# Fitting a nanobody to a DUF488 domain-containing protein

The site on this DUF488 domain-containing protein posed a mixed chemical problem. Its helices and loops set positively charged arginines among threonines and hydrophobic side chains, so a binder had to accommodate charge, hydrogen bonding and shape together. All structures and outcomes here came from computational prediction, not laboratory measurement.

Target sequence: MVRIKRMYDPPEPGDGRRLLTDRLWPRGMTKEAARIDDWIKELAPSTELRTWFGHDPARWDEFKARYKEELQAKADLLAKLRAEAKKGTITLLFAARDTEHNNAVVLKEMLE

Starting nanobody, the first lead: EVQLVESGGGLVQAGGSLRLSCVASGIDIEGEFLAWYRQPPGNERDWVATIEDDETYYADSVKGRFTVSRDNAKNTLYLQMNSLEPEDTATYYCWDDQEEIWGQGTLVTVSS

Co-folded model of the target and the binder:
Amino acid sequence: MVRIKRMYDPPEPGDGRRLLTDRLWPRGMTKEAARIDDWIKELAPSTELRTWFGHDPARWDEFKARYKEELQAKADLLAKLRAEAKKGTITLLFAARDTEHNNAVVLKEMLE
Amino acid sequence: EVQLVESGGGLVQAGGSLRLSCVASGIDIEGEFLAWYRQPPGNERDWVATIEDDETYYADSVKGRFTVSRDNAKNTLYLQMNSLEPEDTATYYCWDDQEEIWGQGTLVTVSS
């Protein structure tokens, strides 16, 4: 099962493996409080795509398409995560304030 | 209490130079994703330059003329603007990606 969660929300036992998929560490968060199992920077959108998107919901559909294109180069890593998600729960962590229009939402779509 | 305050704008003749500053308070900008945008009169806000870690990125219209940098000790982002053209006339904004905040802007007017 794949879940997504804001990094700033408290860890819960039901989170399973907790995976940070942002490129930068969330500001103000200690590694102890975060309790992540892995930090997978390679899955984050490129800096160019993040700059273009600018957290703008009007650009969401095109962001998803362009991010999925970038993720084609990461097929092996995505396949590994799909296999983990069949065996248990993985939770993709993100820092963005918009819980509906962020990179973790797209990753969840690709892993399910 | 997170704030970004831009300064250094003004009136300059074409071919001239200006350096803009963006002083951050309430956050540490070292290593972070920060950007400059500009809004020409009567137009939409356009991306100008981005810095993330030590990597810099520029819009095609400003490449070779503008340089983004940061001074971690002063917690300040800079935009060095050289060979200014009338088309560079705009209000310039500093952006912090993690907090998703803008500064109030500084006006640059380039006369012919």
């Amino acid at each position: 099962m794949v879940r997504i969660k804001r990094m700033y929300d408290p860890p819960e036992p039901g989170d399973g493996r907790r995976l940070l998929t942002d490129r930068l560490w969330p500001r103000g968060m200690t590694k102890e409080a975060a309790r992540i199992d892995d930090w997978i920077k390679e899955l984050a959108p490129s800096t160019e795509l993040r700059t273009w998107f600018g957290h703008d919901p009007a650009r969401w559909d095109e962001f998803k398409a362009r991010y999925k294109e970038e993720l084609q180069a990461k097929a092996d890593l995505l396949a590994k995560l799909r296999a983990e998600a069949k065996k248990g729960t993985i939770t993709l962590l993100f820092a963005a304030r918009d819980t509906e229009h962020n990179n973790a939402v797209v990753l969840k779509e690709m892993l399910e | 209490e997170v704030q970004l305050v831009e300064s250094g704008g003004g009136l300059v003749q074409a071919g001239g130079s200006l350096r803009l500053s963006c002083v951050a308070s309430g956050i540490d900008i070292e290593g972070e994703f920060l950007a400059w945008y500009r809004q020409p009169p009567g137009n939409e806000r356009d991306w100008v330059a981005t810095i993330e870690d030590d990597e810099t990125y520029y819009a095609d219209s400003v490449k070779g003329r503008f340089t983004v940098s940061r001074d971690n000790a002063k917690n300040t982002l800079y935009l060095q603007m050289n060979s200014l053209e009338p088309e560079d006339t705009a209000t310039y904004y500093c952006w912090d990606d993690q907090e998703e905040i803008w500064g109030q802007g500084t006006l640059v007017t380039v006369s012919s």

Numbering runs sequentially along each chain, not by an antibody scheme. Substitutions always refer to the binder.

## Step 1

G31D, F33S and E52P were combined. In CDR1, Gly31 had grazed target Leu24, and Phe33 had rested on target Thr47, Arg50 and Thr51. In CDR2, Glu52 had formed salt bridges with target Arg23 and Arg50 and a hydrogen bond with Thr47.

The set was predicted to disfavor binding strongly. No reliable pose emerged. Losing the Glu52 carboxylate was a plausible cause, though not an isolated one.

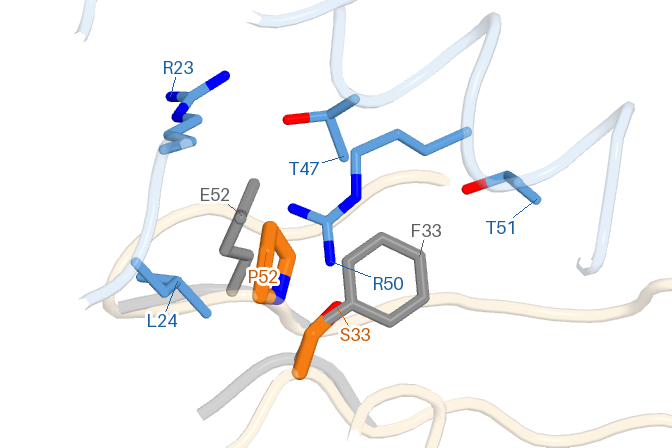
E52P and F33S overlaid on the earlier pose near target Arg23, Thr47 and Arg50, with old side chains gray, new ones orange and target residues blue. Each close-up shows one of several predicted models, with close polar atoms joined by dashes; some don't hold up in repeat predictions, and the text doesn't count them.

## Step 2

F33D, Q98E and E99K altered Phe33 and two CDR3 residues. Gln98 had hydrogen-bonded to the backbone of target Trp25 and Arg27, while Glu99 had paired with target Arg27 and Arg97.

Carrying these, the binder was predicted to bind far worse than the current lead. Its placement became uncertain. Lysine may have repelled the arginines, but any of the substitutions could have contributed.

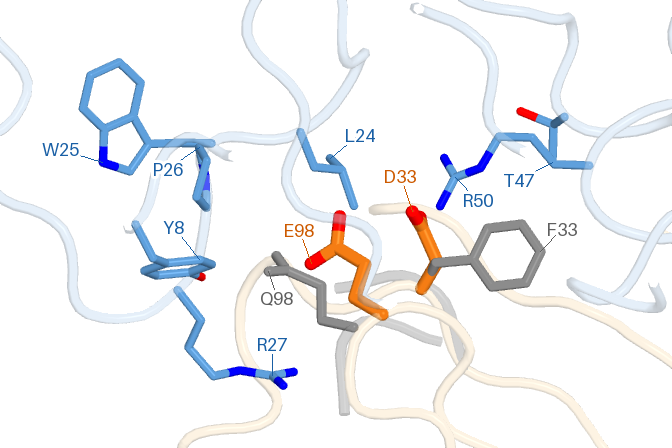
Q98E and F33D overlaid on the earlier pose near target Trp25, Arg27 and Arg50.

## Step 3

T50H replaced a CDR2 threonine that had hydrogen-bonded to target Thr51.

It made predicted binding much weaker. The model found no convincing pose, perhaps because an imidazole ring fitted poorly against the target helix.

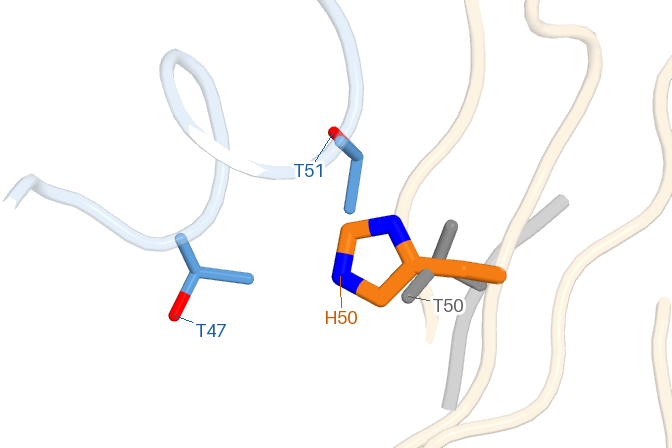
T50H beside target Thr47 and Thr51.

## Step 4

D28T, F33A and E55Q came together. Asp28 had brushed target Arg27, Phe33 had covered target Thr47, Arg50 and Thr51, and Glu55 had lacked a steady partner.

The binder bearing them was expected to stick better and became the current lead. Ala33 only skimmed the target, but framework Trp47 gained packing on target Glu48 and Trp52, and the binder's Arg45 backbone reached target Arg59. Some contacts with target Arg27 were lost. Removing the ring may have let the framework settle closer, although the other substitutions could have shared the credit.

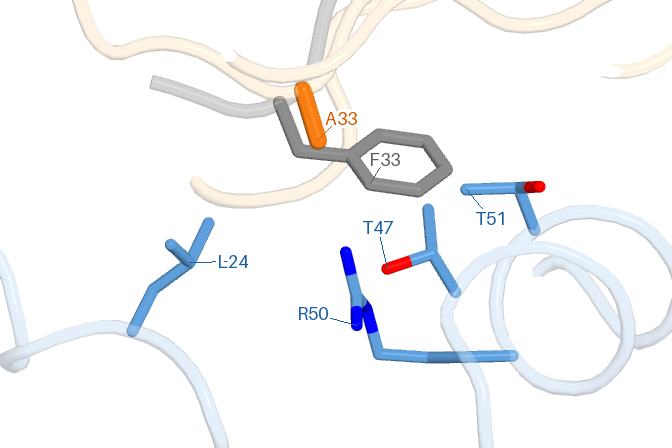
F33A near target Leu24, Thr47, Arg50 and Thr51.

## Step 5

D96Y and D97Y changed CDR3. Asp96 had no steady contact in this lead, whereas Asp97 had formed a salt bridge with target Arg50.

The computed verdict was strongly unfavorable. Tyr96 hydrogen-bonded to target Arg27, and Tyr97 lay against target Leu24, Arg50 and His55. These contacts apparently could not make up for the lost charge pairing.

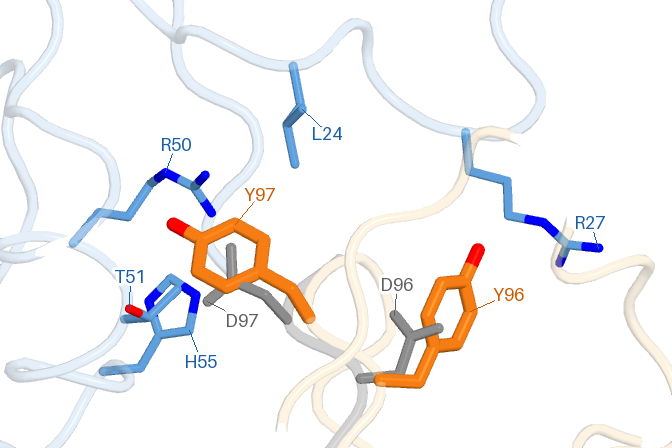
D97Y and D96Y near target Arg27, Arg50 and His55.

## Step 6

T28D, A33F and Q55D nearly reversed step 4. Ala33 had lightly touched target Leu24 and Arg50, and the other two residues had no steady partners.

Predicted affinity was greatly reduced. Phe33 regained its old packing while the framework contacts from step 4 disappeared. This again suggested that the ring obstructed a better fit, though two acids had also been added.

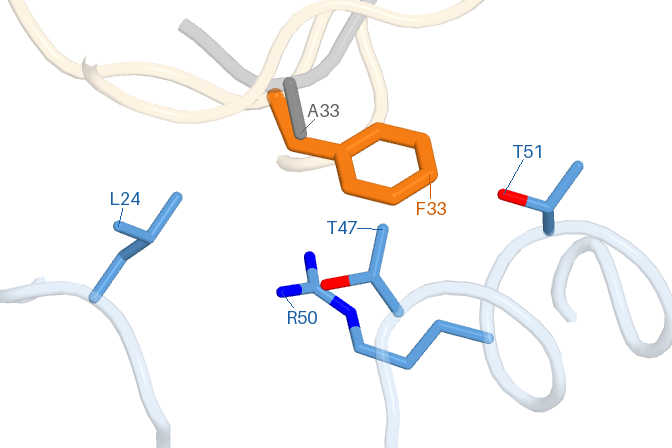
A33F facing target Thr47, Arg50 and Thr51.

## Step 7

Q98A shortened a glutamine that had lain against target Leu24 and hydrogen-bonded to the Trp25 backbone.

This substitution was predicted to disfavor binding heavily. No dependable pose remained, suggesting that the glutamine's reach and amide helped anchor CDR3.

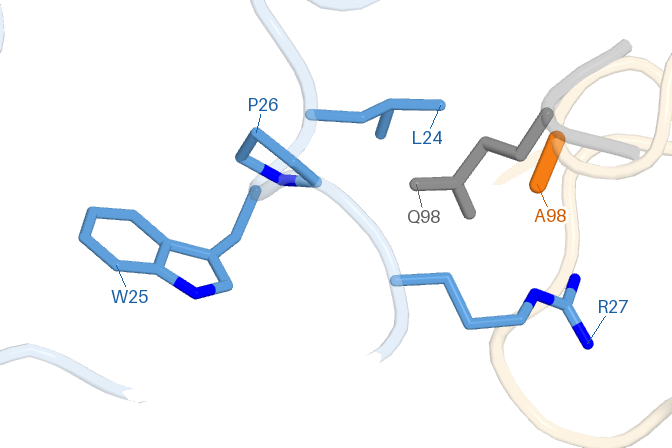
Q98A beside target Leu24 and Trp25.

## Step 8

W95Y and D96I replaced a CDR3 tryptophan resting on target Gly54 and His55, and an aspartate without a steady partner.

Carrying both, the binder was predicted to bind like the current lead, which was kept. Tyr95 hydrogen-bonded to the target Gly54 backbone, while Ile96 made no lasting contact. Both positions seemed tolerant.

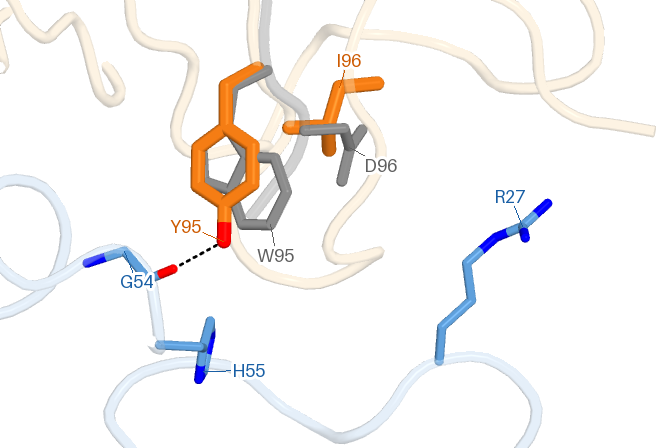
W95Y and D96I near target Arg27, Gly54 and His55.

## Step 9

I27Q changed a CDR1 isoleucine that had just reached target Arg27.

It made predicted binding little different and was not retained. Gln27 hydrogen-bonded to that arginine, but an exposed, neutral hydrogen bond may have offered little advantage over water.

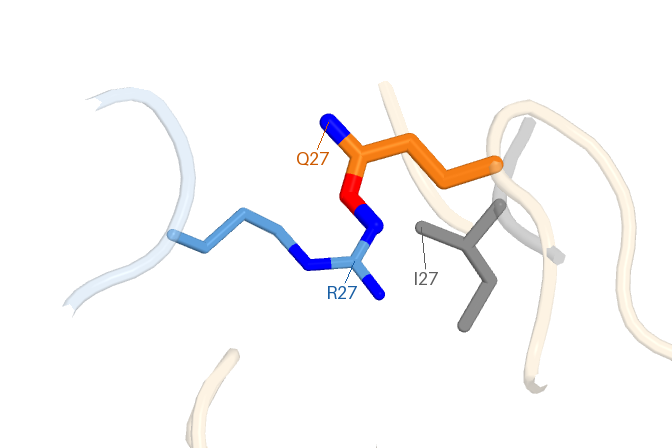
I27Q beside target Arg27.

## Step 10

D53V replaced a CDR2 aspartate that had formed a salt bridge with target Arg23.

The binder bearing it was expected to stick far worse than the current lead. Val53 found no steady partner, so the lost charge pair was the likely reason.

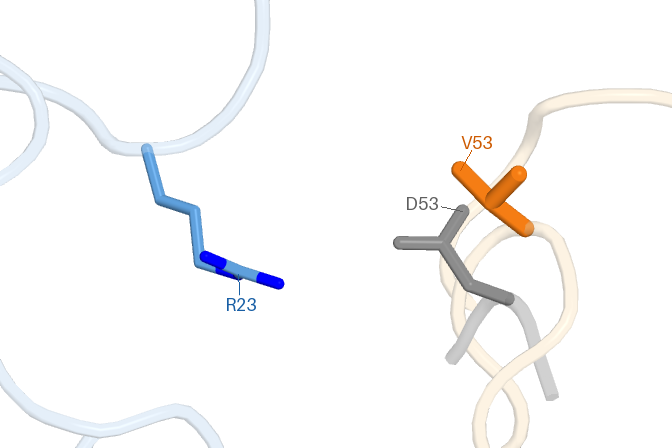
D53V beside target Arg23.

## Step 11

E52D, Q55A and Q98D were combined. Glu52 had bridged target Arg23 and Arg50, Gln55 had no steady contact, and Gln98 had engaged target Leu24 and Trp25.

The prediction was strongly unfavorable. The complex could not be placed reliably. Shorter side chains may have missed their partners, and since changing Gln98 alone had been costly, E52D could not be judged separately.

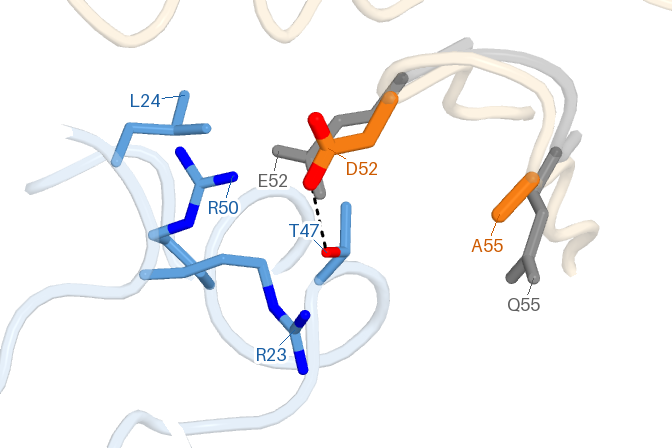
E52D and Q55A near target Arg23, Thr47 and Arg50.

## Step 12

Y57S removed a CDR2 ring that had covered target Thr47 and Glu48.

Predicted affinity fell sharply. Ser57 touched only target Glu48, suggesting that a large side chain was needed to cover the helix.

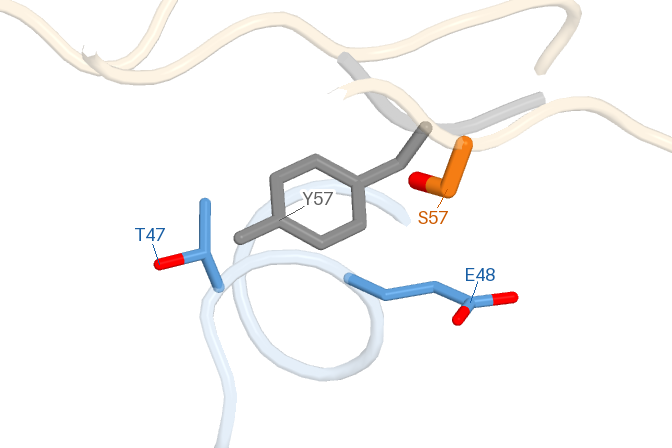
Y57S beside target Thr47 and Glu48.

## Step 13

T50I replaced the threonine that had touched and hydrogen-bonded to target Thr51.

This substitution was predicted to favor binding and entered the current lead. Ile50 packed against both target Thr47 and Thr51, although the binder's Arg45 lost its bond to target Arg59. Unlike histidine, isoleucine kept threonine's β-branched shape, and its added nonpolar surface probably suited the threonine methyl groups.

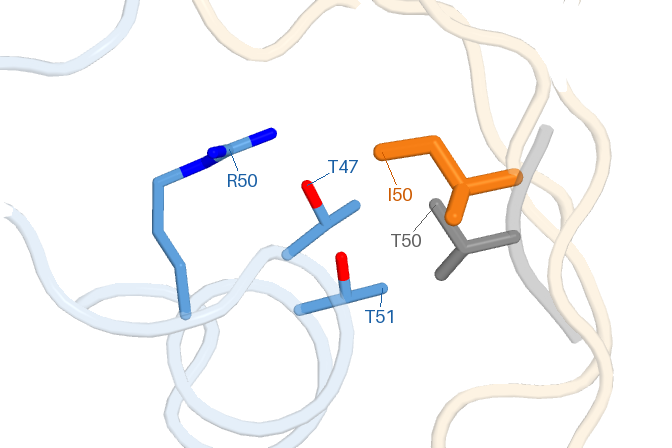
T50I against target Thr47 and Thr51.

## Step 14

I27D and E32D changed CDR1. Ile27 had grazed target Arg27, and Glu32 had formed a salt bridge with it.

Carrying both, the binder was predicted to bind better, and it became the current lead. Both aspartates paired with target Arg27, and the binder's Thr28 backbone added a hydrogen bond, while its Asp96 gave up a bridge to that arginine. A snugger acidic cluster probably helped, but neither substitution was tested alone.

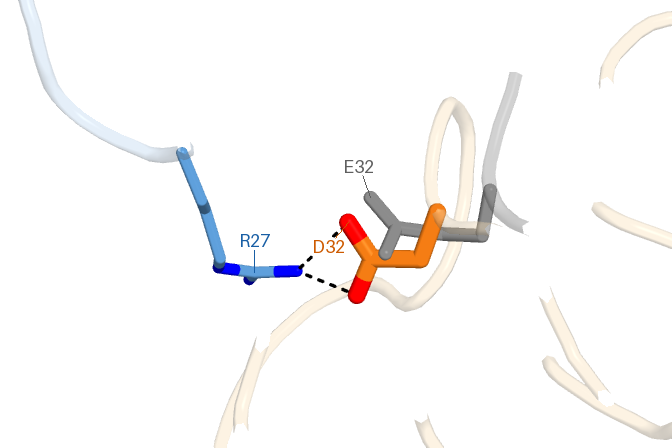
E32D beside target Arg27.

## Step 15

I50L, D97R and E99L altered three contacts. Ile50 had rested on target Thr47 and Thr51, Asp97 had paired with target Arg50, and Glu99 with target Arg27.

Together they made predicted binding much weaker. No credible pose resulted. Removing two acids and adding a positive charge near arginines probably hurt, leaving leucine's effect at position 50 unknown.

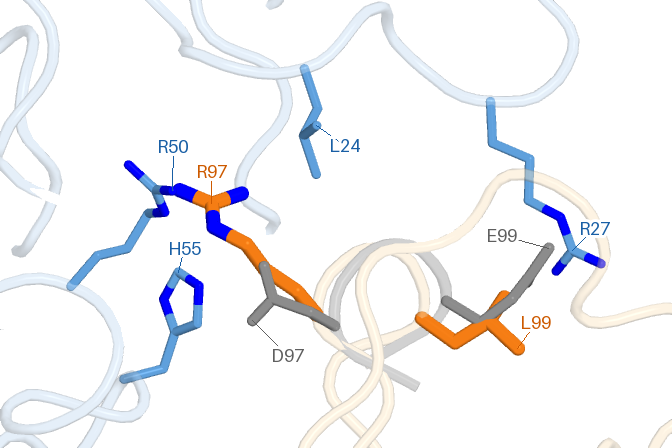
D97R and E99L near target Arg27 and Arg50.

## Step 16

D27E, T28D and W95L came together. Asp27 and the Thr28 backbone had held target Arg27, and Trp95 had leaned on target His55.

The binder bearing them was expected to stick about as well as the current lead, which stayed. Both links to target Arg27 survived. Leu95 scarcely reached target His55, but the binder's Glu100 now packed there, possibly compensating.

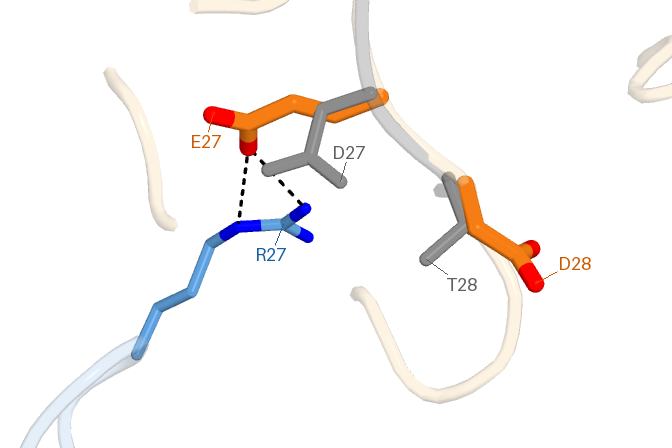
D27E and T28D beside target Arg27.

## Step 17

D27M, T28W and Y57F replaced the same two partners of target Arg27, plus the tyrosine covering target Thr47 and Glu48.

The computed verdict was strongly unfavorable. Phe57 and the Trp28 backbone kept their contacts, but Met27 formed no salt bridge, and the binder's Gln98 lost its bond to target Trp25. Either loss could have mattered.

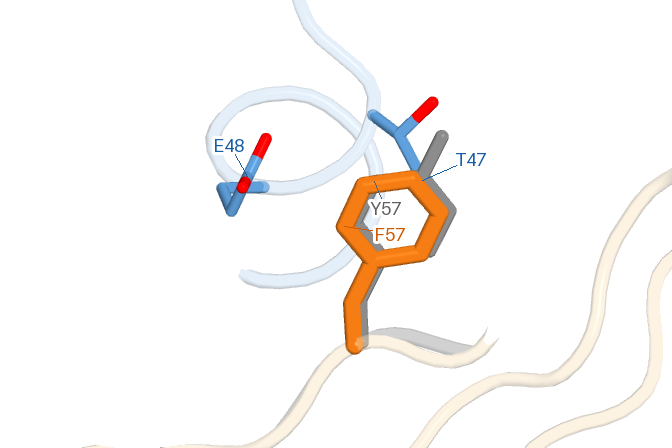
Y57F against target Thr47 and Glu48.

## What the predictions favored

The best design was the lead from step 14, carrying I27D, D28T, E32D, F33A, T50I and E55Q. It had a confidently modelled interface and was predicted to bind far better than the start.

Final sequence: EVQLVESGGGLVQAGGSLRLSCVASGDTIEGDALAWYRQPPGNERDWVAIIEDDQTYYADSVKGRFTVSRDNAKNTLYLQMNSLEPEDTATYYCWDDQEEIWGQGTLVTVSS

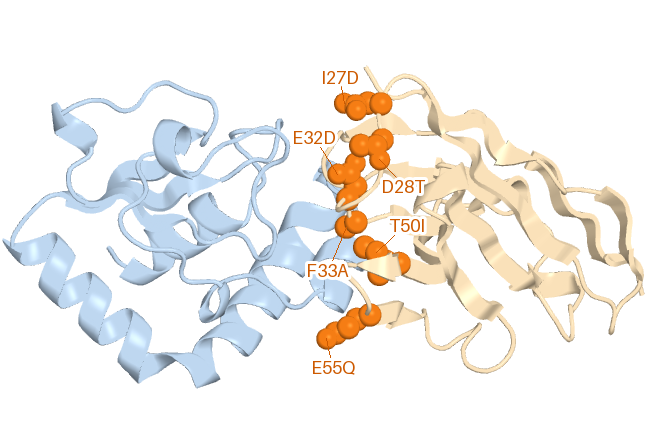
The final complex, with the target pale blue, the binder pale orange and side chains that differ from the start as orange spheres.

The predictions favored acids facing the target's arginines: binder positions 27, 32 and 99 around Arg27, and 52 and 97 at Arg50. The binder's Asp53 also mattered, although its bridge to target Arg23 was not evident in the final model.

Against the target helix bearing Thr47 and Thr51, they favored isoleucine at binder position 50, a ring at 57 and, less certainly, alanine at 33. Gln98 appeared to anchor CDR3 to the target's Trp25 backbone, while binder positions 95 and 96 tolerated the changes tried in steps 8 and 16.

The features to avoid were histidine at 50, shortened side chains at 57 or 98, probably phenylalanine at 33, and hydrophobic or positive replacements for the acids at 53, 97 and 99.